Reshaping a minibinder for a fungal rhodanese domain protein

The target, a rhodanese domain-containing protein from fungi: MAQGEQVDGKTFTLIDVREKDEFKDGTIPKAYNVPTSLGPAIWTNADEDTDGMFEDTFGFEKPERNSPLLFYCKAGVRSAMMAKYVANQLGYTDVWEYPGSYMEWVEKSKEKV

The starting binder, a 63-residue miniprotein: MSEEEKELAKAVIEMLKEFAEKLEKGEAKNFKESLEEFAKKQKKDPKEVIRLIFKVAKELLKQ

In silico complex, binder last:
Amino acid sequence: MAQGEQVDGKTFTLIDVREKDEFKDGTIPKAYNVPTSLGPAIWTNADEDTDGMFEDTFGFEKPERNSPLLFYCKAGVRSAMMAKYVANQLGYTDVWEYPGSYMEWVEKSKEKV
Amino acid sequence: MSEEEKELAKAVIEMLKEFAEKLEKGEAKNFKESLEEFAKKQKKDPKEVIRLIFKVAKELLKQ
Repeated sequence: MAQGEQVDGKTFTLIDVREKDEFKDGTIPKAYNVPTSLGPAIWTNADEDTDGMFEDTFGFEKPERNSPLLFYCKAGVRSAMMAKYVANQLGYTDVWEYPGSYMEWVEKSKEKV
Repeated sequence: MSEEEKELAKAVIEMLKEFAEKLEKGEAKNFKESLEEFAKKQKKDPKEVIRLIFKVAKELLKQ
């Protein structure tokens, strides 16, 4: 069972929309990689036949429409577009983005040290 | 993968790239429209195209 990261008192499904090579080089903990190059196609079409198509592709169960989702990328642009897509075109109702994304997360991680 | 399926997969990759470019510019609409146009142009059943998209995506993510 996939569990999201807790943010602001909620448990979110954390989605990294960067490309695979960026994801392999470093991620926010517990993130799943759903690159913008593939996410719209798979997310859009997985509802048509089986939810298993999504899981086979991305490694986690396709979220329910009311599941809290938190999107990030490197700098916040791709994640904003992907979040807008799933909210506006696919009917997800609890969709968030992390505007500072991976770059901000890395900077704040350095501050903790 | 058959010779015909390999040719279709190349076209699928091109369609995916085109959509991703539109998405990043804020110009993307629902992917179903792109799928339907692509399937019509290729004279293929949309469900057959969906299965190939899935296959291509899994292959690209394995790298």

The binder's three helices meet a largely helical site that includes the target's P35 to N45, M53 to F58, and M81, Y85 and Q89, with K20 at one edge. All structures and outcomes here are computed predictions, and real binding may differ. Each design adds mutations to the template, meaning the best binder so far, and is compared with it.

1. Q: The binder's E24, in helix 1, rests on target R78, while its loop residue N30 packs on target Q89 and hydrogen-bonds to that backbone. Does E24M+N30P impair binding? A: Yes, predicted binding is impaired. M24 reaches target V77, R78 and M81, but proline cannot donate the hydrogen bond, and binder L23 slips off target T36 and M81. Either mutation could be responsible.

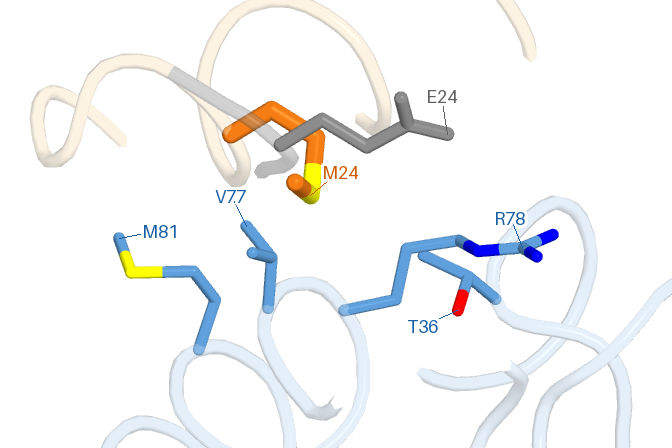
E24M near target T36, V77, R78 and M81, with the old side chain gray, the new one orange and the target blue. Only one of the repeated predictions is pictured each time, with dashes for its possible hydrogen bonds; the text follows the consensus of the predictions, so the two can differ.

2. Q: The binder's last residue, Q63, hydrogen-bonds through its backbone to target K20. True or false: Q63N would boost affinity. A: False; predicted affinity goes down. N63 keeps that bond and adds another to target K24, so the contacts do not explain the drop.

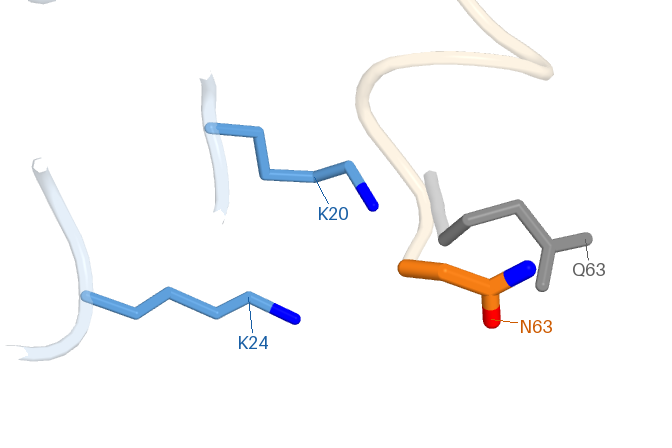
Q63N beside target K20 and K24.

3. Q: Binder L23, in helix 1, packs on target T36, M81 and Y85, and L60, in helix 3, grazes target K20 and L38. Is L23H+L60Y better, worse or a tie? A: Far worse, by prediction. Y60 hydrogen-bonds to target E19 and the K20 backbone, but H23 holds only M81, and binder F19 loses target Y85. Polar histidine may suit this greasy patch poorly, though the bulky tyrosine could share the blame.

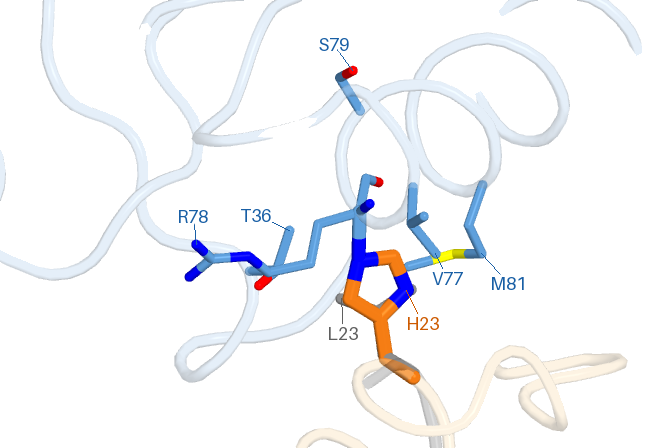
L23H near target T36, R78 and M81, with the old binder laid onto the new pose.

4. Q: Binder F54, in helix 3, leans on target M53. Does F54W impair binding? A: No; predicted binding is left about intact, and the template stays. The larger ring spreads over target I42, D49, M53, F54, T57 and F58. Meanwhile binder A57 loses target I42 and L61 loses target T57, which may cancel the gain.

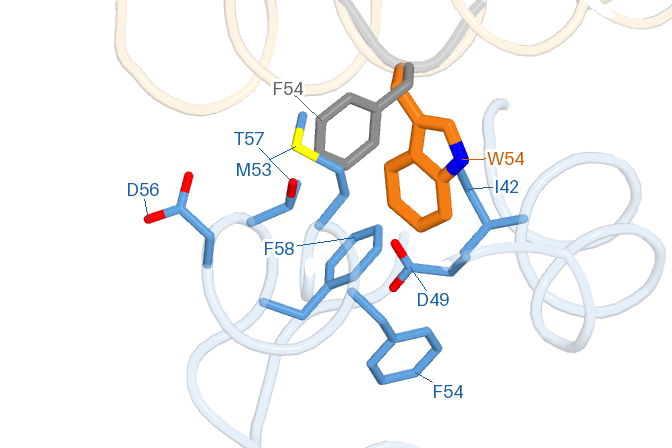
F54W among target I42, D49, M53, F54, T57 and F58.

5. Q: Binder L61, late in helix 3, sits against target P35, L38, T57 and F58. True or false: L61E would raise affinity. A: False; modelled affinity falls. E61 forms a salt bridge with target K20 but leaves all its old partners. An exposed charge pair is probably poor payment for uncovering a hydrophobic patch.

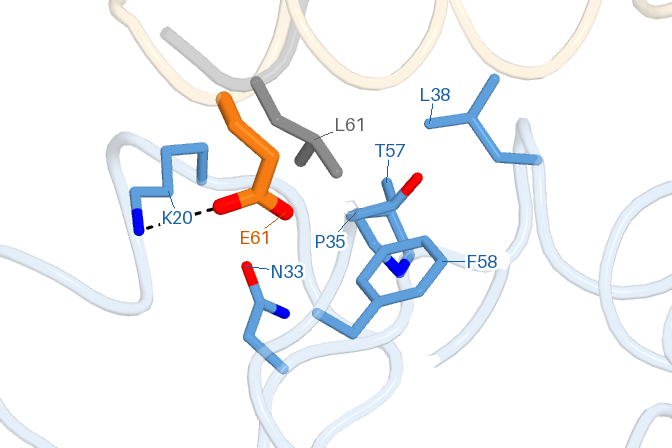
L61E with target K20, P35, L38, T57 and F58.

6. Q: Binder F19, in helix 1, lies against target P40 and Y85. How would you tag F19G: better, worse or tie? A: Worse, as computed. G19 only brushes P40. Removing the ring takes away a good partner for proline and tyrosine, and glycine may also loosen the helix.

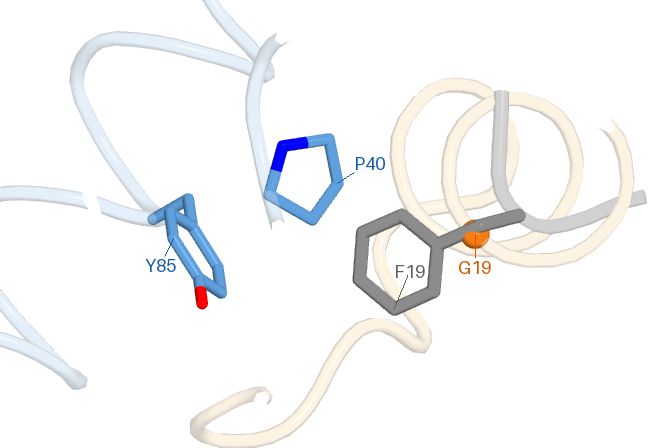
F19G facing target P40 and Y85.

7. Q: Binder K32, in helix 2, hardly reaches target T44, and L60 only skims target K20 and L38. Does K32R+L60I weaken binding? A: No, it improves predicted binding, and this design becomes the template. R32 settles onto T44, and the I60 backbone hydrogen-bonds to K20. Binder I50 also gains target E48, and E24 moves from target R78 to M81. A snugger fit is plausible, but the credit cannot be divided between the mutations.

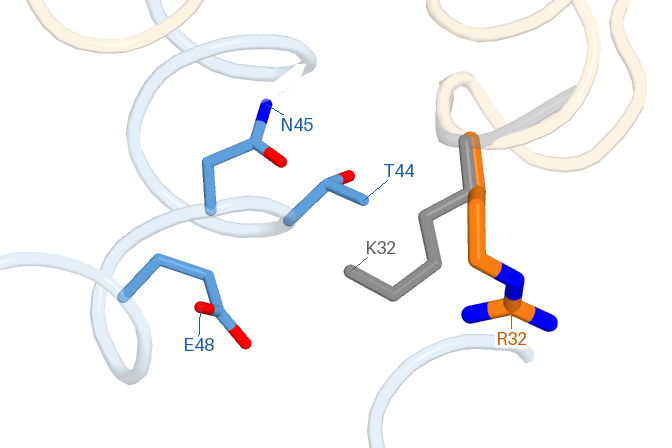
K32R beside target T44, N45 and E48.

8. Q: Binder L23 now covers target P40, M81 and Y85, and R32 rests on target T44. True or false: L23Q+R32L would boost affinity. A: False; expected affinity drops sharply. L32 still packs on T44, but Q23 makes only glancing contact with M81 and Y85, and binder F31 loses its backbone hydrogen bond to Y85. As with histidine, a polar residue at 23 accompanies a large loss, which suggests a need for hydrophobicity, although neither was tested alone.

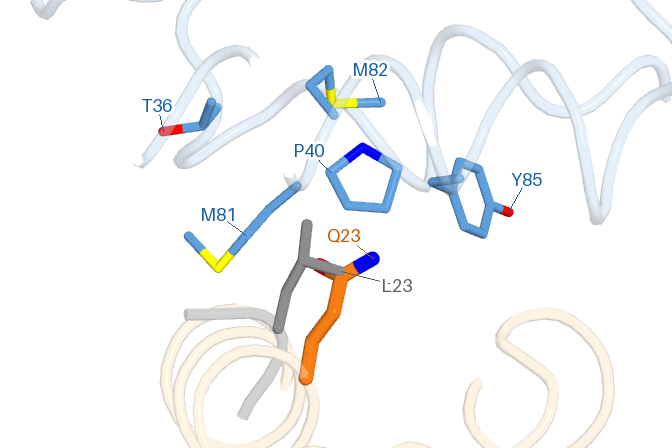
L23Q near target P40, M81 and Y85.

9. Q: The binder's loop residue K29 brushes target Y85, and its F54 now packs on target I42, D49, M53 and F54. Is K29W+F54W better, worse or a tie? A: Worse, in the model. W54 keeps the same partners. W29 lands on target P40, while binder F31 loses P40 and F19 loses Y85, so the new ring may be displacing useful neighbors.

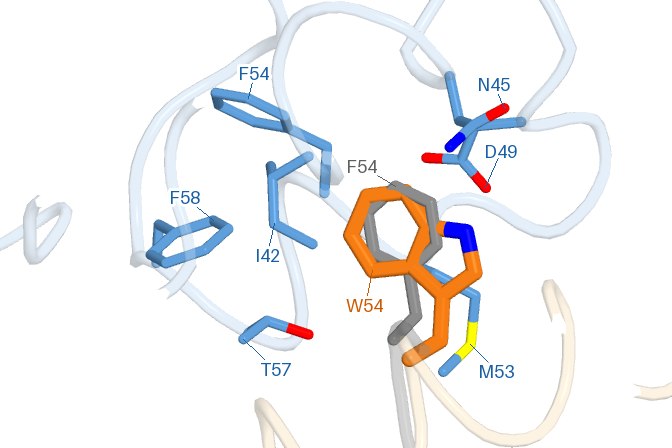
F54W, from design 9, with target I42, D49, M53 and F54.

10. Q: Binder L16, in helix 1, lightly touches target S37, L38 and A41, and F54 lies on the patch around target I42 and M53. Does L16S+F54H impair binding? A: No; computed binding is about unchanged, and the template stays. S16 hydrogen-bonds to the S37 backbone. H54 keeps M53 and trades its other partners for target D56, with which it forms a hydrogen bond. The polar gains may balance the lost packing.

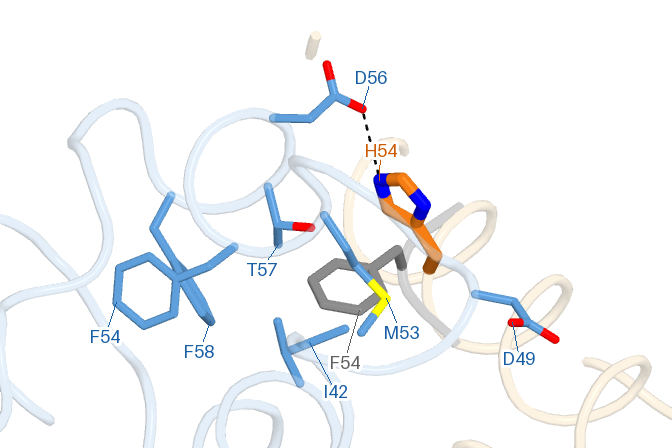
F54H, from design 10, near target I42, M53 and D56.

11. Q: Binder F19 contacts target P40 and Y85, and F54 has the same partners as before. True or false: F19L+F54H would increase affinity. A: False; predicted affinity declines. H54 hydrogen-bonds to target D56 and T57, but L19 finds no lasting contact. Since H54 was tolerated alongside S16, and F19G also lost ground, the missing ring at 19 is the likelier cause.

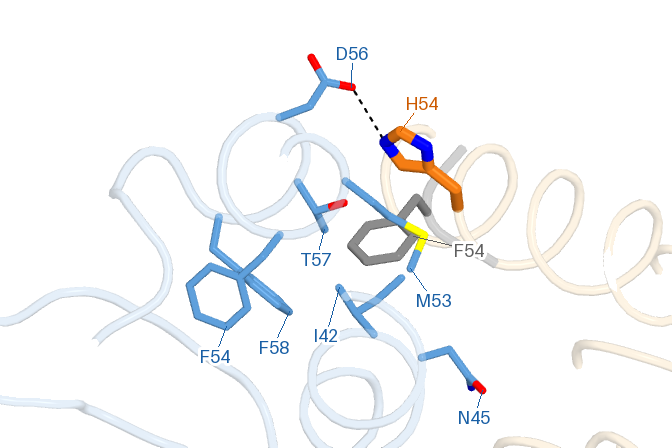
F54H, from design 11, near target M53, D56 and T57.

12. Q: Binder A20, in helix 1, just meets target T36 and S37, and A57, in helix 3, packs on target L38. Which tag fits A20G+A57Y: better, worse or tie? A: Far worse, by prediction. The binder cannot be placed reliably, so there are no contacts to read. Tyrosine may be too large for alanine's space, and glycine may destabilize helix 1.

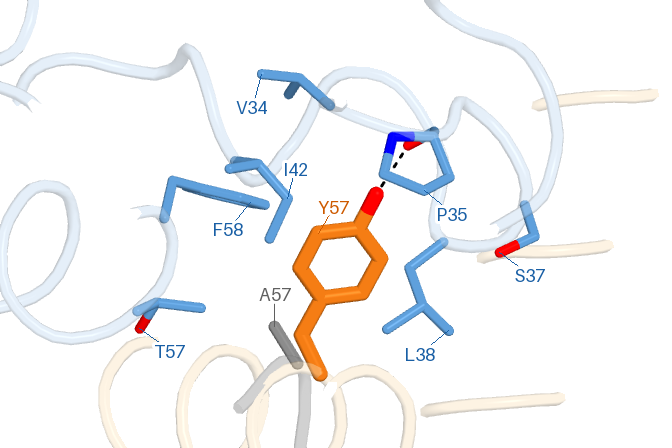
A57Y with target P35, L38, I42, T57 and F58.

13. Q: Binder R51, in helix 3, forms a salt bridge with target D51 and packs on target M53. Does R51A hurt binding? A: No; modelled binding stays about level, and the template is kept. A51 gives up the bridge and scarcely reaches M53. The charge pair apparently adds little, perhaps because water competes for it.

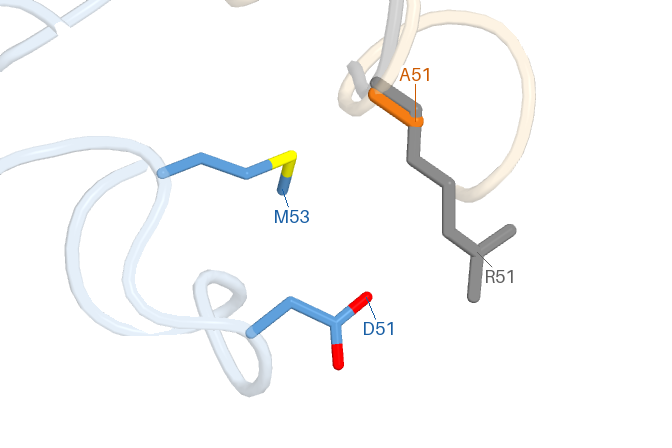
R51A opposite target D51 and M53.

14. Q: Binder A20 sits just within reach of target T36 and S37. True or false: A20V would boost affinity. A: True, predicted affinity goes up, and V20 joins the template. Valine packs on target S37 and P40, and binder R32 gains a hydrogen bond to target N45. The extra methyl groups probably fill a gap that alanine leaves open.

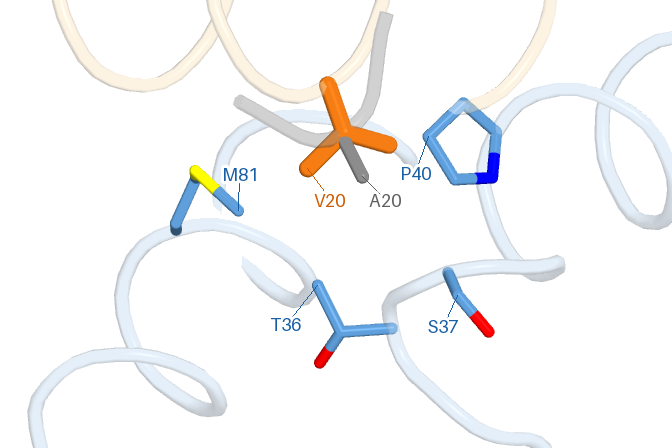
A20V beside target T36, S37, P40 and M81.

15. Q: Binder K17, in helix 1, has no regular target partner, while F54 packs on target I42, D49, M53 and F54. Is K17R+F54W better, worse or a tie? A: Worse, as modelled. R17 also stays clear of the target. W54 adds target T57 and F58, but binder V20, N30 and I50 lose target S37, Q89 and E48 respectively. Again, extra bulk at 54 may cost fit elsewhere, though R17 cannot be ruled out.

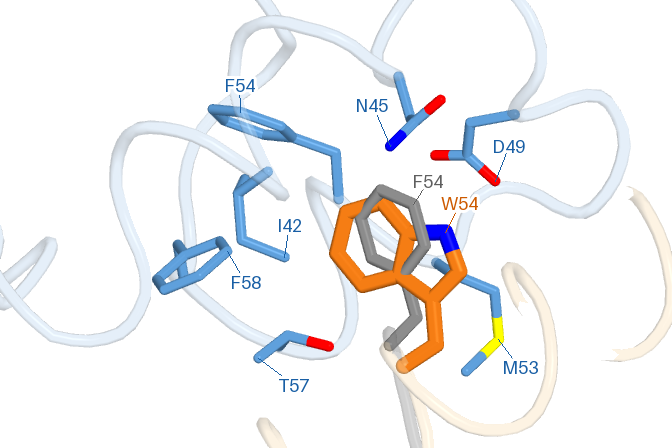
F54W, from design 15, with target I42, M53, F54, T57 and F58.

16. Q: In helix 3, binder I50 packs on target N45 and E48, and K62 grazes target K20. Does I50M+K62N impair binding? A: Yes, binding is predicted to suffer. N62 grazes K20 much as lysine did. M50 keeps N45 but loses E48, and binder F54 comes off target D49. Flexible methionine may fill this spot less well than branched isoleucine.

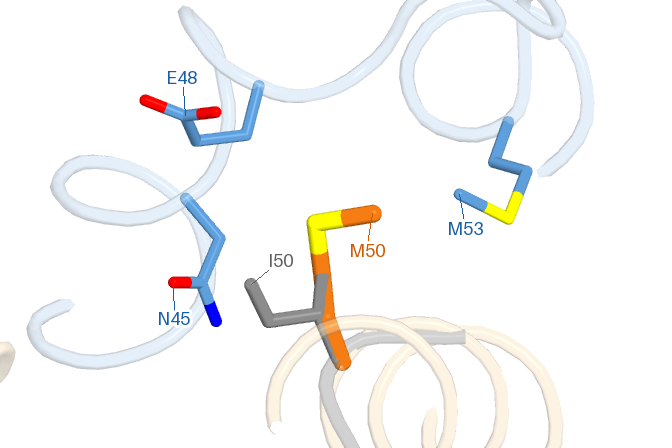
I50M near target N45, E48 and M53.

17. Q: Binder L61 now contacts target K20, P35 and F58, with K62 at the fringe of K20. True or false: L61M+K62N would strengthen binding. A: True, expected affinity rises, and both mutations enter the template. M61 stretches across target N33, P35, L38, T57 and F58, and its backbone hydrogen-bonds to K20. N62 remains marginal. Methionine's longer hydrophobic reach is the likely reason, although it was not tested alone.

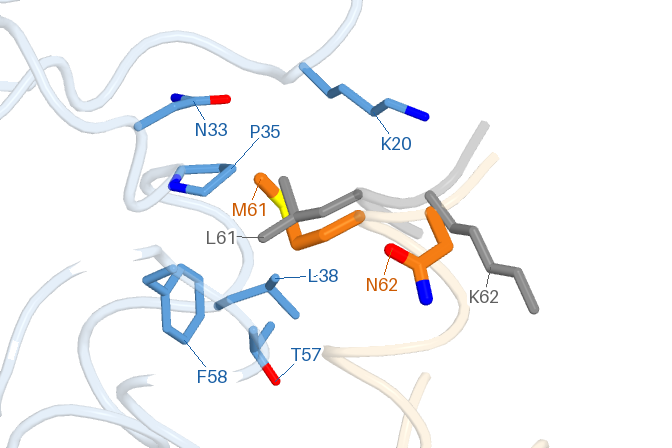
L61M+K62N with target K20, N33, P35, L38, T57 and F58.

18. Q: Binder K29 skims target Y85 and Q89, and I50 rests on target N45 and E48. How would you tag K29A+I50N: better, worse or tie? A: Worse, by prediction. A29 touches as lightly as lysine did. N50, like M50, loses E48, and binder F54 again leaves target D49. The repeated pattern hints that isoleucine's shape matters here.

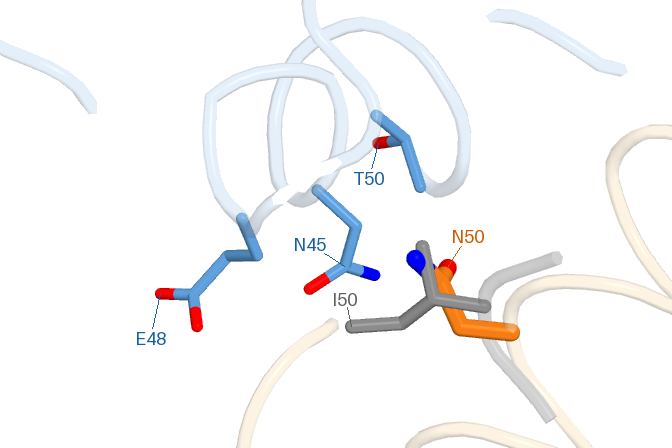
I50N near target N45, E48 and T50.

The best binder overall is design 17, carrying A20V+K32R+L60I+L61M+K62N. It is predicted to be far better than the start, and its interface is modelled with confidence.

Its sequence: MSEEEKELAKAVIEMLKEFVEKLEKGEAKNFRESLEEFAKKQKKDPKEVIRLIFKVAKEIMNQ

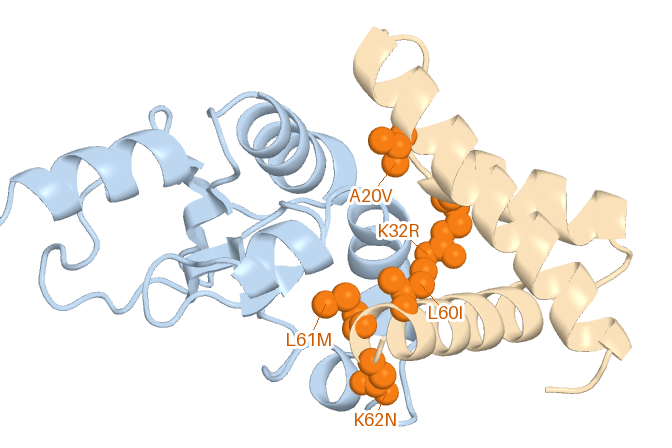
The final complex, with the target pale blue, the binder pale orange and the side chains that differ from the start as orange spheres.

What does this target want? The predictions favor close hydrophobic packing in two areas. Around target P40, M81 and Y85, they favor an aromatic ring at binder position 19, a small branched residue such as valine at 20, and leucine at 23. Binder F31, never mutated, sits on target P40, A41 and T44, with R32 alongside hydrogen-bonding to T44 and N45. In the second area, around target P35, L38, I42 and F58, they favor a long hydrophobic side chain at binder 61, with isoleucine at 60 and probably a small residue at 57. Isoleucine at binder 50 covers target N45 and E48. Binder 54 can tolerate other rings, but no design with one improves on phenylalanine.

The predictions argue against shrinking 19, putting a charge at 61 and, less certainly, placing polar residues at 23 or bulk at 29 and 57. A salt bridge at 51 appears dispensable, and extra hydrogen bonds or contacts do not by themselves mean stronger predicted binding.